# A minibinder against dihydrofolate reductase, substitution by substitution

The starting design was a 63-residue minibinder, two helices joined by a long loop, modelled against dihydrofolate reductase.

Target: MANRVFIATSLDGFISDRDGALDWLHSVPNPDNLDFGYAAFMEQIDAIVMGRKTFGTVCGFDCDWPYTKPVFVLSKSLTSLPDGYEGKAELITGSLGNVIATLHEKGHQELYIDGGSTIQSFLKEDLIDEMIITVLPILLGGGARLFGELSDSLAFEHVKTEVPLNSMVQNHYRRRR

Starting design: DREDALKEYEKMLSNYEKWLKDFRKFAKSGGGGDDDDDFSSMSFFMLAYLYQELQNFYKKYFQ

The predicted pose of the binder on its target:
């Protein structure tokens, strides 16, 4: 049972630029058509936990529903999901401890925690067990940070580092408890 | 057969192109000024995966 993060940052720790844009994620050419280990990561995942805003963005897409794992939308303000998304996602609320317990009771033990604010909320409660962070060789100089304030430091053990495209650094970390 | 494989490839390609179009639009829209913007790189990784699957399918059935 593990809560896992899989995310990209700039060299200086941002997950979006100052305008909230994500164009910088394509700053490195991908001639080898790598998926950066995404498929292997998703094979280990039972369910995805994401915030309301991330979910709302994908709901506006014209493509087929892209998620191959159950999606749980974490929100305090929503009482129901938009029409047409029943069977695609479930709304889940409550304390993070109760959210995790509920997902475990449903048989979902390996959880993909996504979204900067959602990740920060889980970290504030020391609920992240593993992180895979891909660092792109670009300074953004501002924007949304991956990490926020913590009351105490959290120590992580380095598991491995890969350098895809000889330019990105993908670090795997496990929470040292 | 080959006709079935072509239909599946065209479906995969169409879905990838829709994702690429939607991601490009999302990537340029920026944050709306909300304090709790929940930014994610999942769409970037998903696009990379979908493209890799498209290439793998092509190699398996057409090379």
């Amino acid at each position: 049972m593990a809560n896992r993060v899989f995310i990209a940052t700039s060299l200086d720790g941002f997950i979006s630029d100052r305008d909230g844009a994500l164009d910088w994620l394509h700053s490195v050419p991908n001639p080898d058509n790598l998926d950066f280990g995404y498929a292997a990561f998703m094979e280990q995942i039972d369910a995805i936990v994401m915030g309301r805003k991330t979910f709302g963005t994908v709901c506006g897409f014209d493509c087929d529903w892209p998620y191959t794992k159950p999606v749980f939308v974490l929100s305090k303000s929503l009482t129901s999901l938009p029409d047409g998304y029943e069977g695609k996602a479930e709304l889940i609320t409550g304390s993070l401890g109760n959210v995790i317990a509920t997902l475990h009771e449903k048989g979902h033990q390996e959880l993909y925690i996504d979204g900067g604010s959602t990740i920060q909320s889980f970290l504030k409660e020391d609920l992240i067990d593993e992180m895979i962070i891909t660092v792109l060789p670009i300074l953004l100089g501002g924007g949304a940070r991956l990490f926020g304030e913590l009351s105490d430091s959290l120590a992580f053990e380095h598991v491995k580092t890969e350098v895809p495209l000889n330019s990105m650094v993908q670090n795997h970390y496990r929470r040292r408890r | 057969d080959r006709e079935d494989a072509l239909k599946e490839y065209e479906k995969m390609l169409s879905n990838y192109e829709k994702w690429l179009k939607d991601f490009r639009k999302f990537a340029k829209s920026g944050g709306g000024g909300d304090d709790d913007d929940d930014f994610s790189s999942m769409s970037f990784f998903m696009l990379a995966y979908l493209y890799q699957e498209l290439q793998n399918f092509y190699k398996k059935y057409f090379q």

Helix 1 lay along the target's F61–P66 loop. The binder's own loop reached in beside target G115–T118, and helix 2 rested against target F6–A8, F36 and Y38. Residues belong to the binder unless marked as the target's.

All structures and binding effects here are computational predictions that only experiments could confirm. Each design was compared with the reference, meaning the best design up to that point.

## Helix 2 and the loop leading into it

The first design was M42T+S43A+F45W+A48V. M42 had packed against target Y67, Y112 and D114, S43 had grazed target F61, F45 had sat among target F6–A8, F36 and Y38, and A48 had met target F36. It underperformed the start in silico and could not be placed reliably. Tryptophan may have crowded the pocket, but no substitution was isolated.

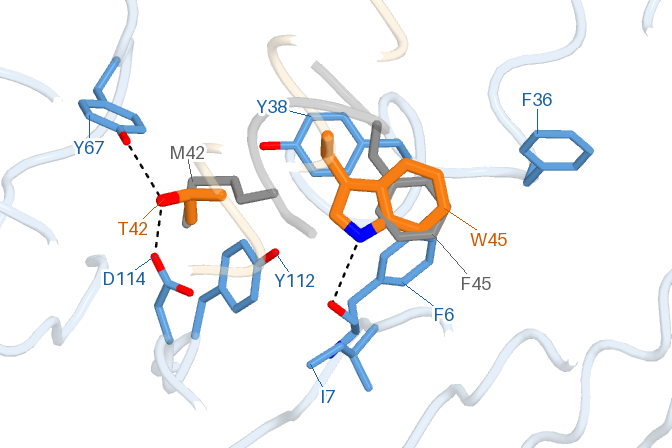
F45W and M42T near target F6, F36, Y38 and Y67, with old side chains gray, new ones orange and target residues blue. These views use one predicted model apiece and draw its polar contacts as dashes; the discussion ignores those that don't recur across predictions.

In D37E+D38Y+F45W+M46L, the F45 substitution was joined by changes to D37, whose backbone bonded to target S117, D38, which hydrogen-bonded to target G51, T54, S117 and T118, and M46, which touched target Y38, P66 and Y67. This also underperformed the start, with an uncertain pose. Tyrosine probably could not replace a compact carboxylate among backbone groups.

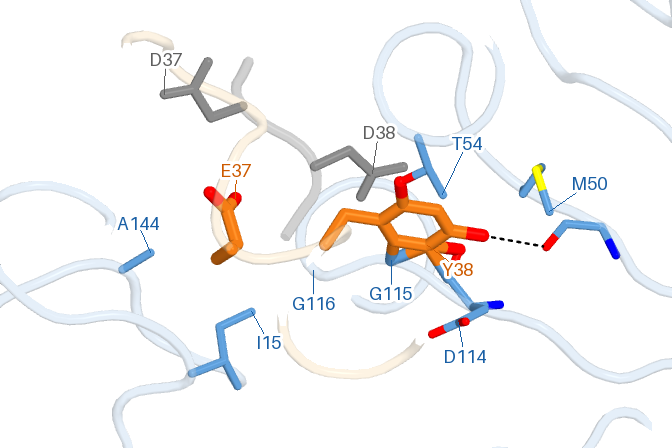
D38Y and D37E beside target T54 and D114–G116.

K18R+D22S+S41T+M42S changed M42 along with K18 (against target D62 and C63), D22 (target F61 and D62) and S41 (target A8 and L25). It outperformed the start in silico and became the reference. R18 added a salt bridge to target D64, S22 kept the old contacts, T41 reached target I7, and S42 hydrogen-bonded to target D114. Removing a negative charge beside an acidic loop may also have helped, though the credit is shared.

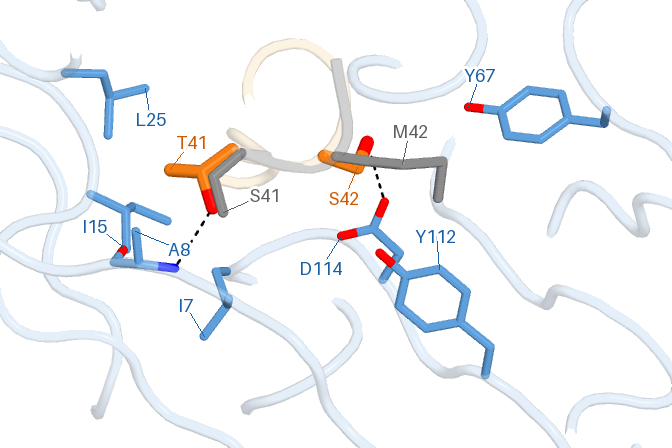
S41T and M42S near target I7, A8, L25 and D114.

R18W+F44A+F45I+Q52R replaced the new arginine, F45, F44 (against target L25, H26 and F36) and Q52 (target N33 and D35). The design underperformed by a wide margin, and its placement was unreliable. Giving up a salt bridge and both aromatic rings at once was plausibly too much.

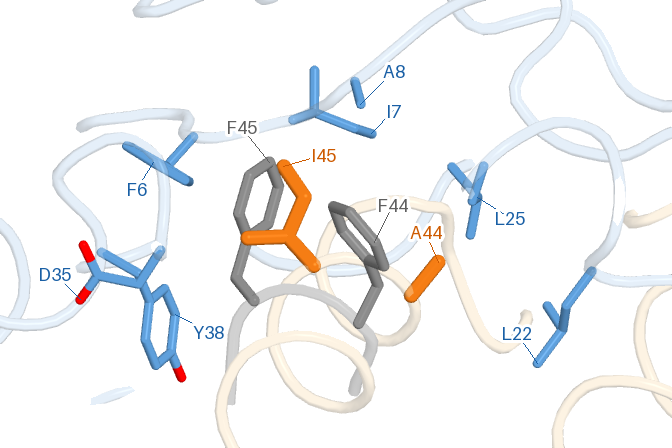
F45I and F44A near target F6, L25 and Y38.

Next came D37F+T41V+S43Q+Y51F. D37 and T41 had hydrogen-bonded to the backbone of target S117 and A8 respectively, S43 had touched target F61, and Y51 target N33. It underperformed the reference. Q43 gained target V58 and F51 held its contact, but F37 found no lasting partner. V41 added packing on target I15 while losing the hydrogen bond, suggesting that the hydroxyl mattered.

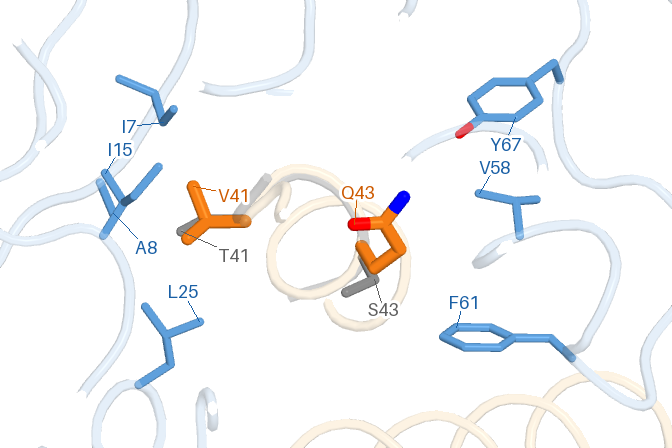
T41V and S43Q near target A8, I15, V58 and F61.

## Around target F61

G33W+S43T altered a glycine with no stable contact and the serine against target F61. The pair outperformed the reference in silico and was carried forward. W33 reached target L78, while T43 stayed on target F61. Either could have helped by adding nonpolar surface.

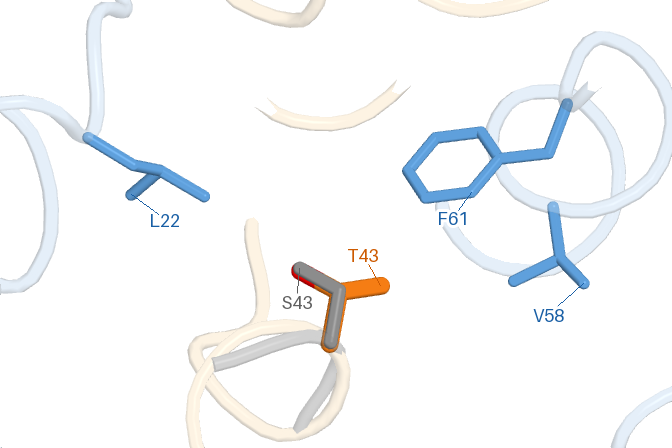
S43T beside target L22, V58 and F61.

F26M alone replaced a ring lying on target T57 and F61. It performed about level with the reference and was not kept. Methionine retained only target F61, so a flexible hydrophobic side chain seemed an adequate stand-in.

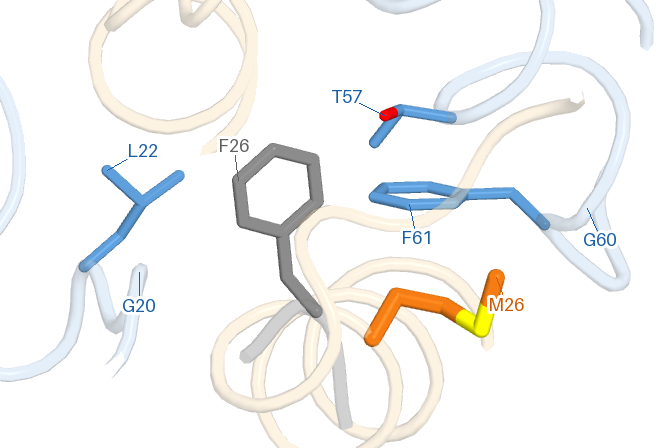
F26M near target L22, T57 and F61.

W19F shrank the aromatic that packed on target F61, C63 and P66. This single substitution outperformed the reference and was adopted. F19 kept the same partners, R18 gained a salt bridge to target D62, and M46 recovered a contact with target Y67. The smaller ring may have let helix 1 settle more snugly.

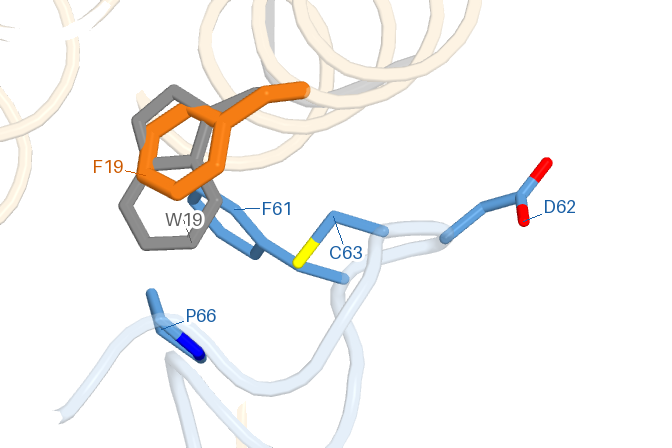
W19F against target F61–C63 and P66.

In F23Q+D34E, F23 had touched target L22, H26 and F61, whereas D34 no longer had a consistent partner. The design outperformed the reference in silico and took its place. Q23 preserved the packing and hydrogen-bonded to target H26, while E34 remained unengaged. R24 now paired with target D23, and F19 formed a backbone hydrogen bond with target D62. An amide probably suited this partly polar patch, though it was not tested alone.

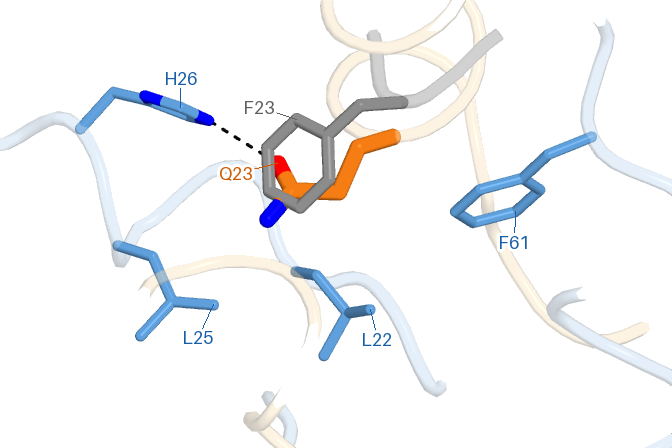
F23Q near target L22, H26 and F61.

## The flexible loop

D35Y changed an aspartate that only brushed target K53. It underperformed the reference. Tyrosine made hardly any contact either, while the bonds from R18 and F19 to the backbone of target D62 disappeared. Lost attraction to the basic target R52 and K53 is one possible cause.

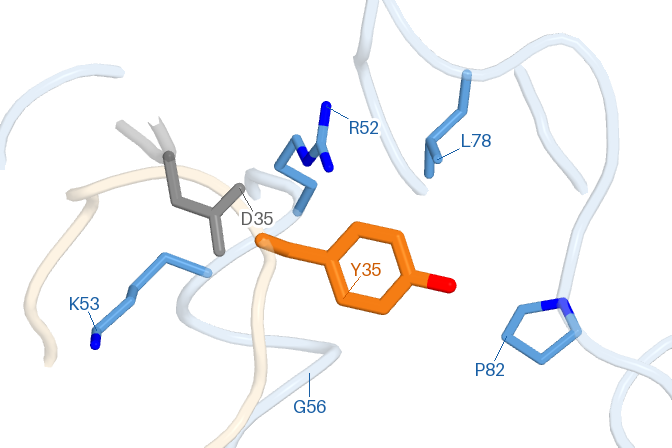
D35Y near target R52 and K53, with the old binder laid onto the new pose.

S29N+G31P involved residues with no persistent target contact. This design underperformed too. Neither replacement found a partner, and K28 lost its backbone bond to target D19. Proline may have restricted the loop, but the contacts offer little explanation.

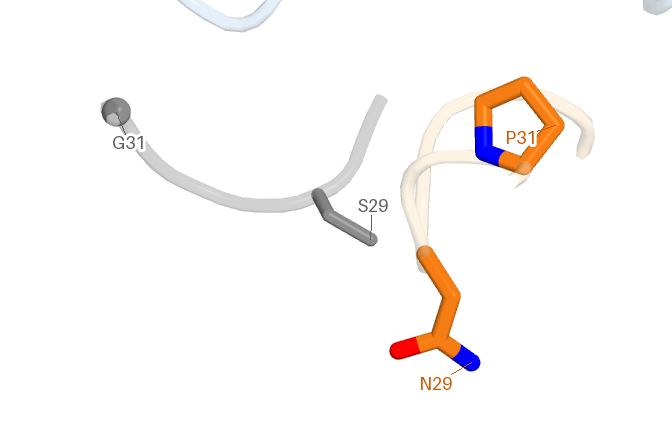
G31P and S29N, with the old binder laid onto the new pose and no target residue close enough to draw.

S29N+D35Y combined changes at the unengaged serine and the aspartate near target K53. It underperformed in silico. Both new residues stayed clear of the target, and F26 lost target L22. W33 packed on target F55, L78 and P82, which apparently did not compensate.

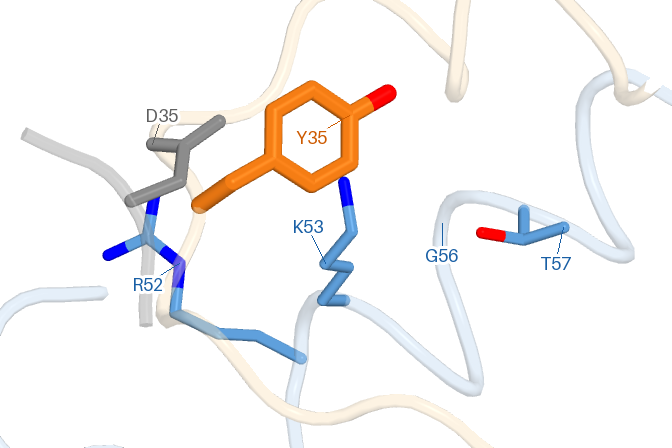
D35Y near target R52, K53 and T57.

F26L+D35Y paired the same tyrosine with a change to F26, then resting on target L22, T57 and F61. Again the design underperformed. Leucine kept all those partners and Y35 had none. Since D35Y had been unfavorable alone, leucine need not have been responsible.

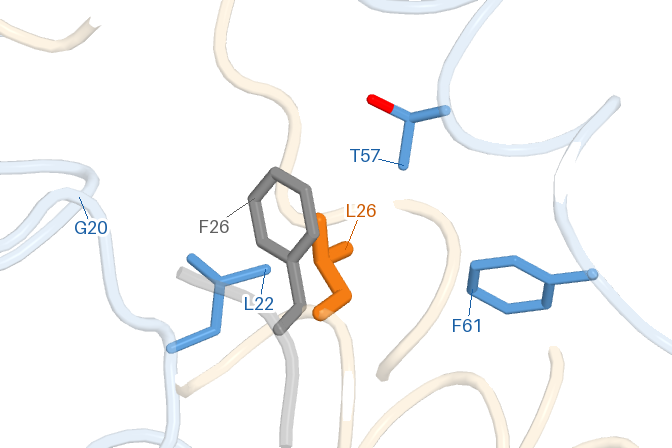
F26L near target L22, T57 and F61.

## Helix 1 and the pocket under helix 2

N15K+R18N replaced N15, hydrogen-bonded to the backbone of target D64, and R18, salt-bridged to target D62 and D64. It heavily underperformed the reference in silico. K15 made no regular contact, and N18 only skimmed target D62 and C63. Moving the positive charge along the helix apparently could not replace those polar links.

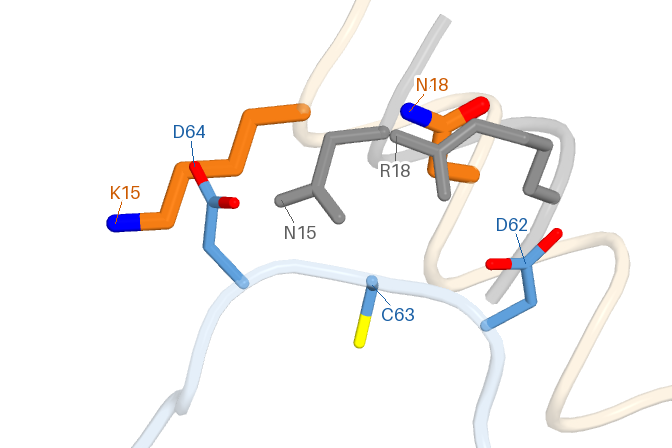
R18N and N15K beside target D62–D64.

R18K+D35N+Q52N+Q55E changed that arginine, D35 near target K53, Q52 on target N33 and D35, and Q55 at the edge of target N33. The combination underperformed. K18 packed on target D62 and C63 without salt bridges, N52 kept only the bond to target N33, and N35 and E55 had no partners. Arginine's broad guanidinium may span the two aspartates better than lysine can.

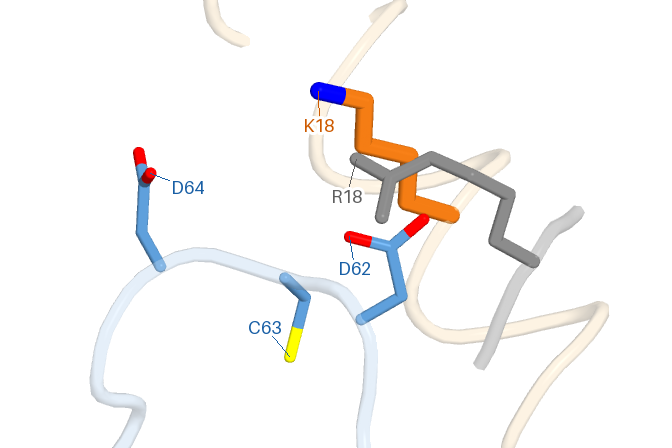
R18K beside target D62–D64.

In K11R+D35Y, the old residues had only lightly touched target D64 and K53, respectively. The result underperformed the reference. R11 did form a salt bridge with target D64, and Y35 packed on target R52, but R24 lost its pairing with target D23. The known cost of D35Y could have masked any benefit from R11.

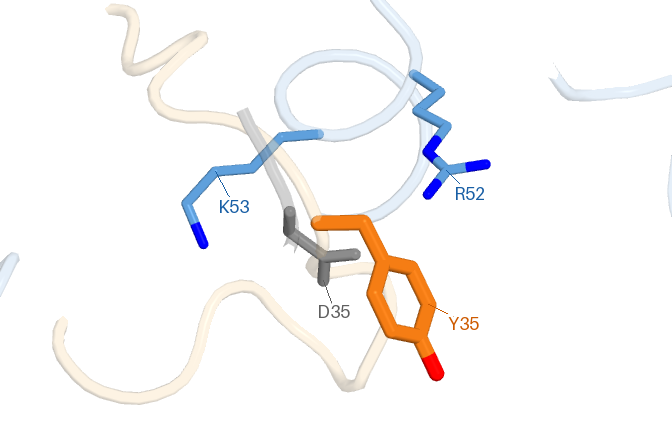
D35Y beside target R52 and K53.

K11P+F45L changed the same peripheral lysine and F45, which by now also reached target T134. It underperformed by a large margin in silico. P11 had no contact, and L45 lost target A8, Y38 and T134. Leucine probably underfilled the pocket, although proline could also have disrupted helix 1.

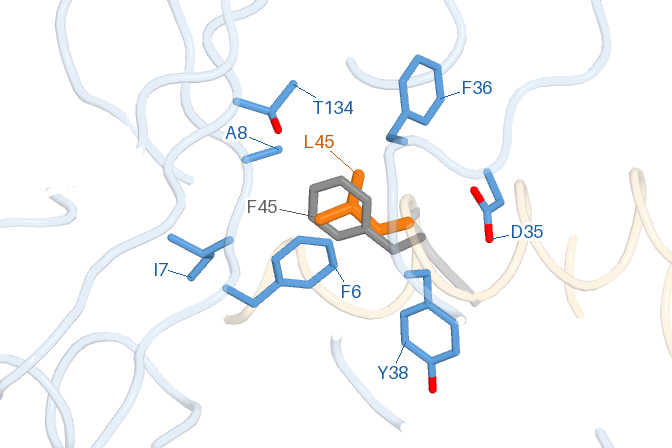
F45L among target F6–A8, F36, Y38 and T134.

## What this target wants from a binder

The best design carried K18R+W19F+D22S+F23Q+G33W+D34E+S41T+M42S+S43T. It far outperformed the start in silico, with a confidently predicted interface.

Final design: DREDALKEYEKMLSNYERFLKSQRKFAKSGGGWEDDDDFSTSTFFMLAYLYQELQNFYKKYFQ

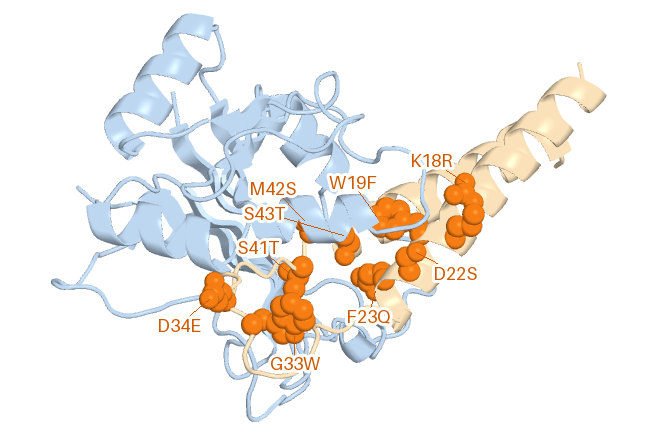
The whole final complex, with the target pale blue, the binder pale orange and side chains that differ from the start as orange spheres.

The predictions favored a core of F45 in the pocket at target F6–A8, F36 and Y38, flanked by F44 and M46, with F39 against target I15 and A144. Every design replacing F45 underperformed, though always with other substitutions present. Small polar residues suited the nearby hydrogen-bonding sites: D38 at target G51, T54 and G116–T118, T41 at target A8, and S40 and S42 at target D114.

Along helix 1, the models favored N15 and R18 facing target D62–D64, and phenylalanine over tryptophan at 19, the one gain traced to a single substitution. S22, Q23 and T43 fitted around target F61, while position 26 accepted phenylalanine or methionine.

The predictions argued against tyrosine at 35 and, less directly, against bulk at 38, losing the hydroxyl at 41, replacing R18, resizing F45, or putting proline at 11 or 31.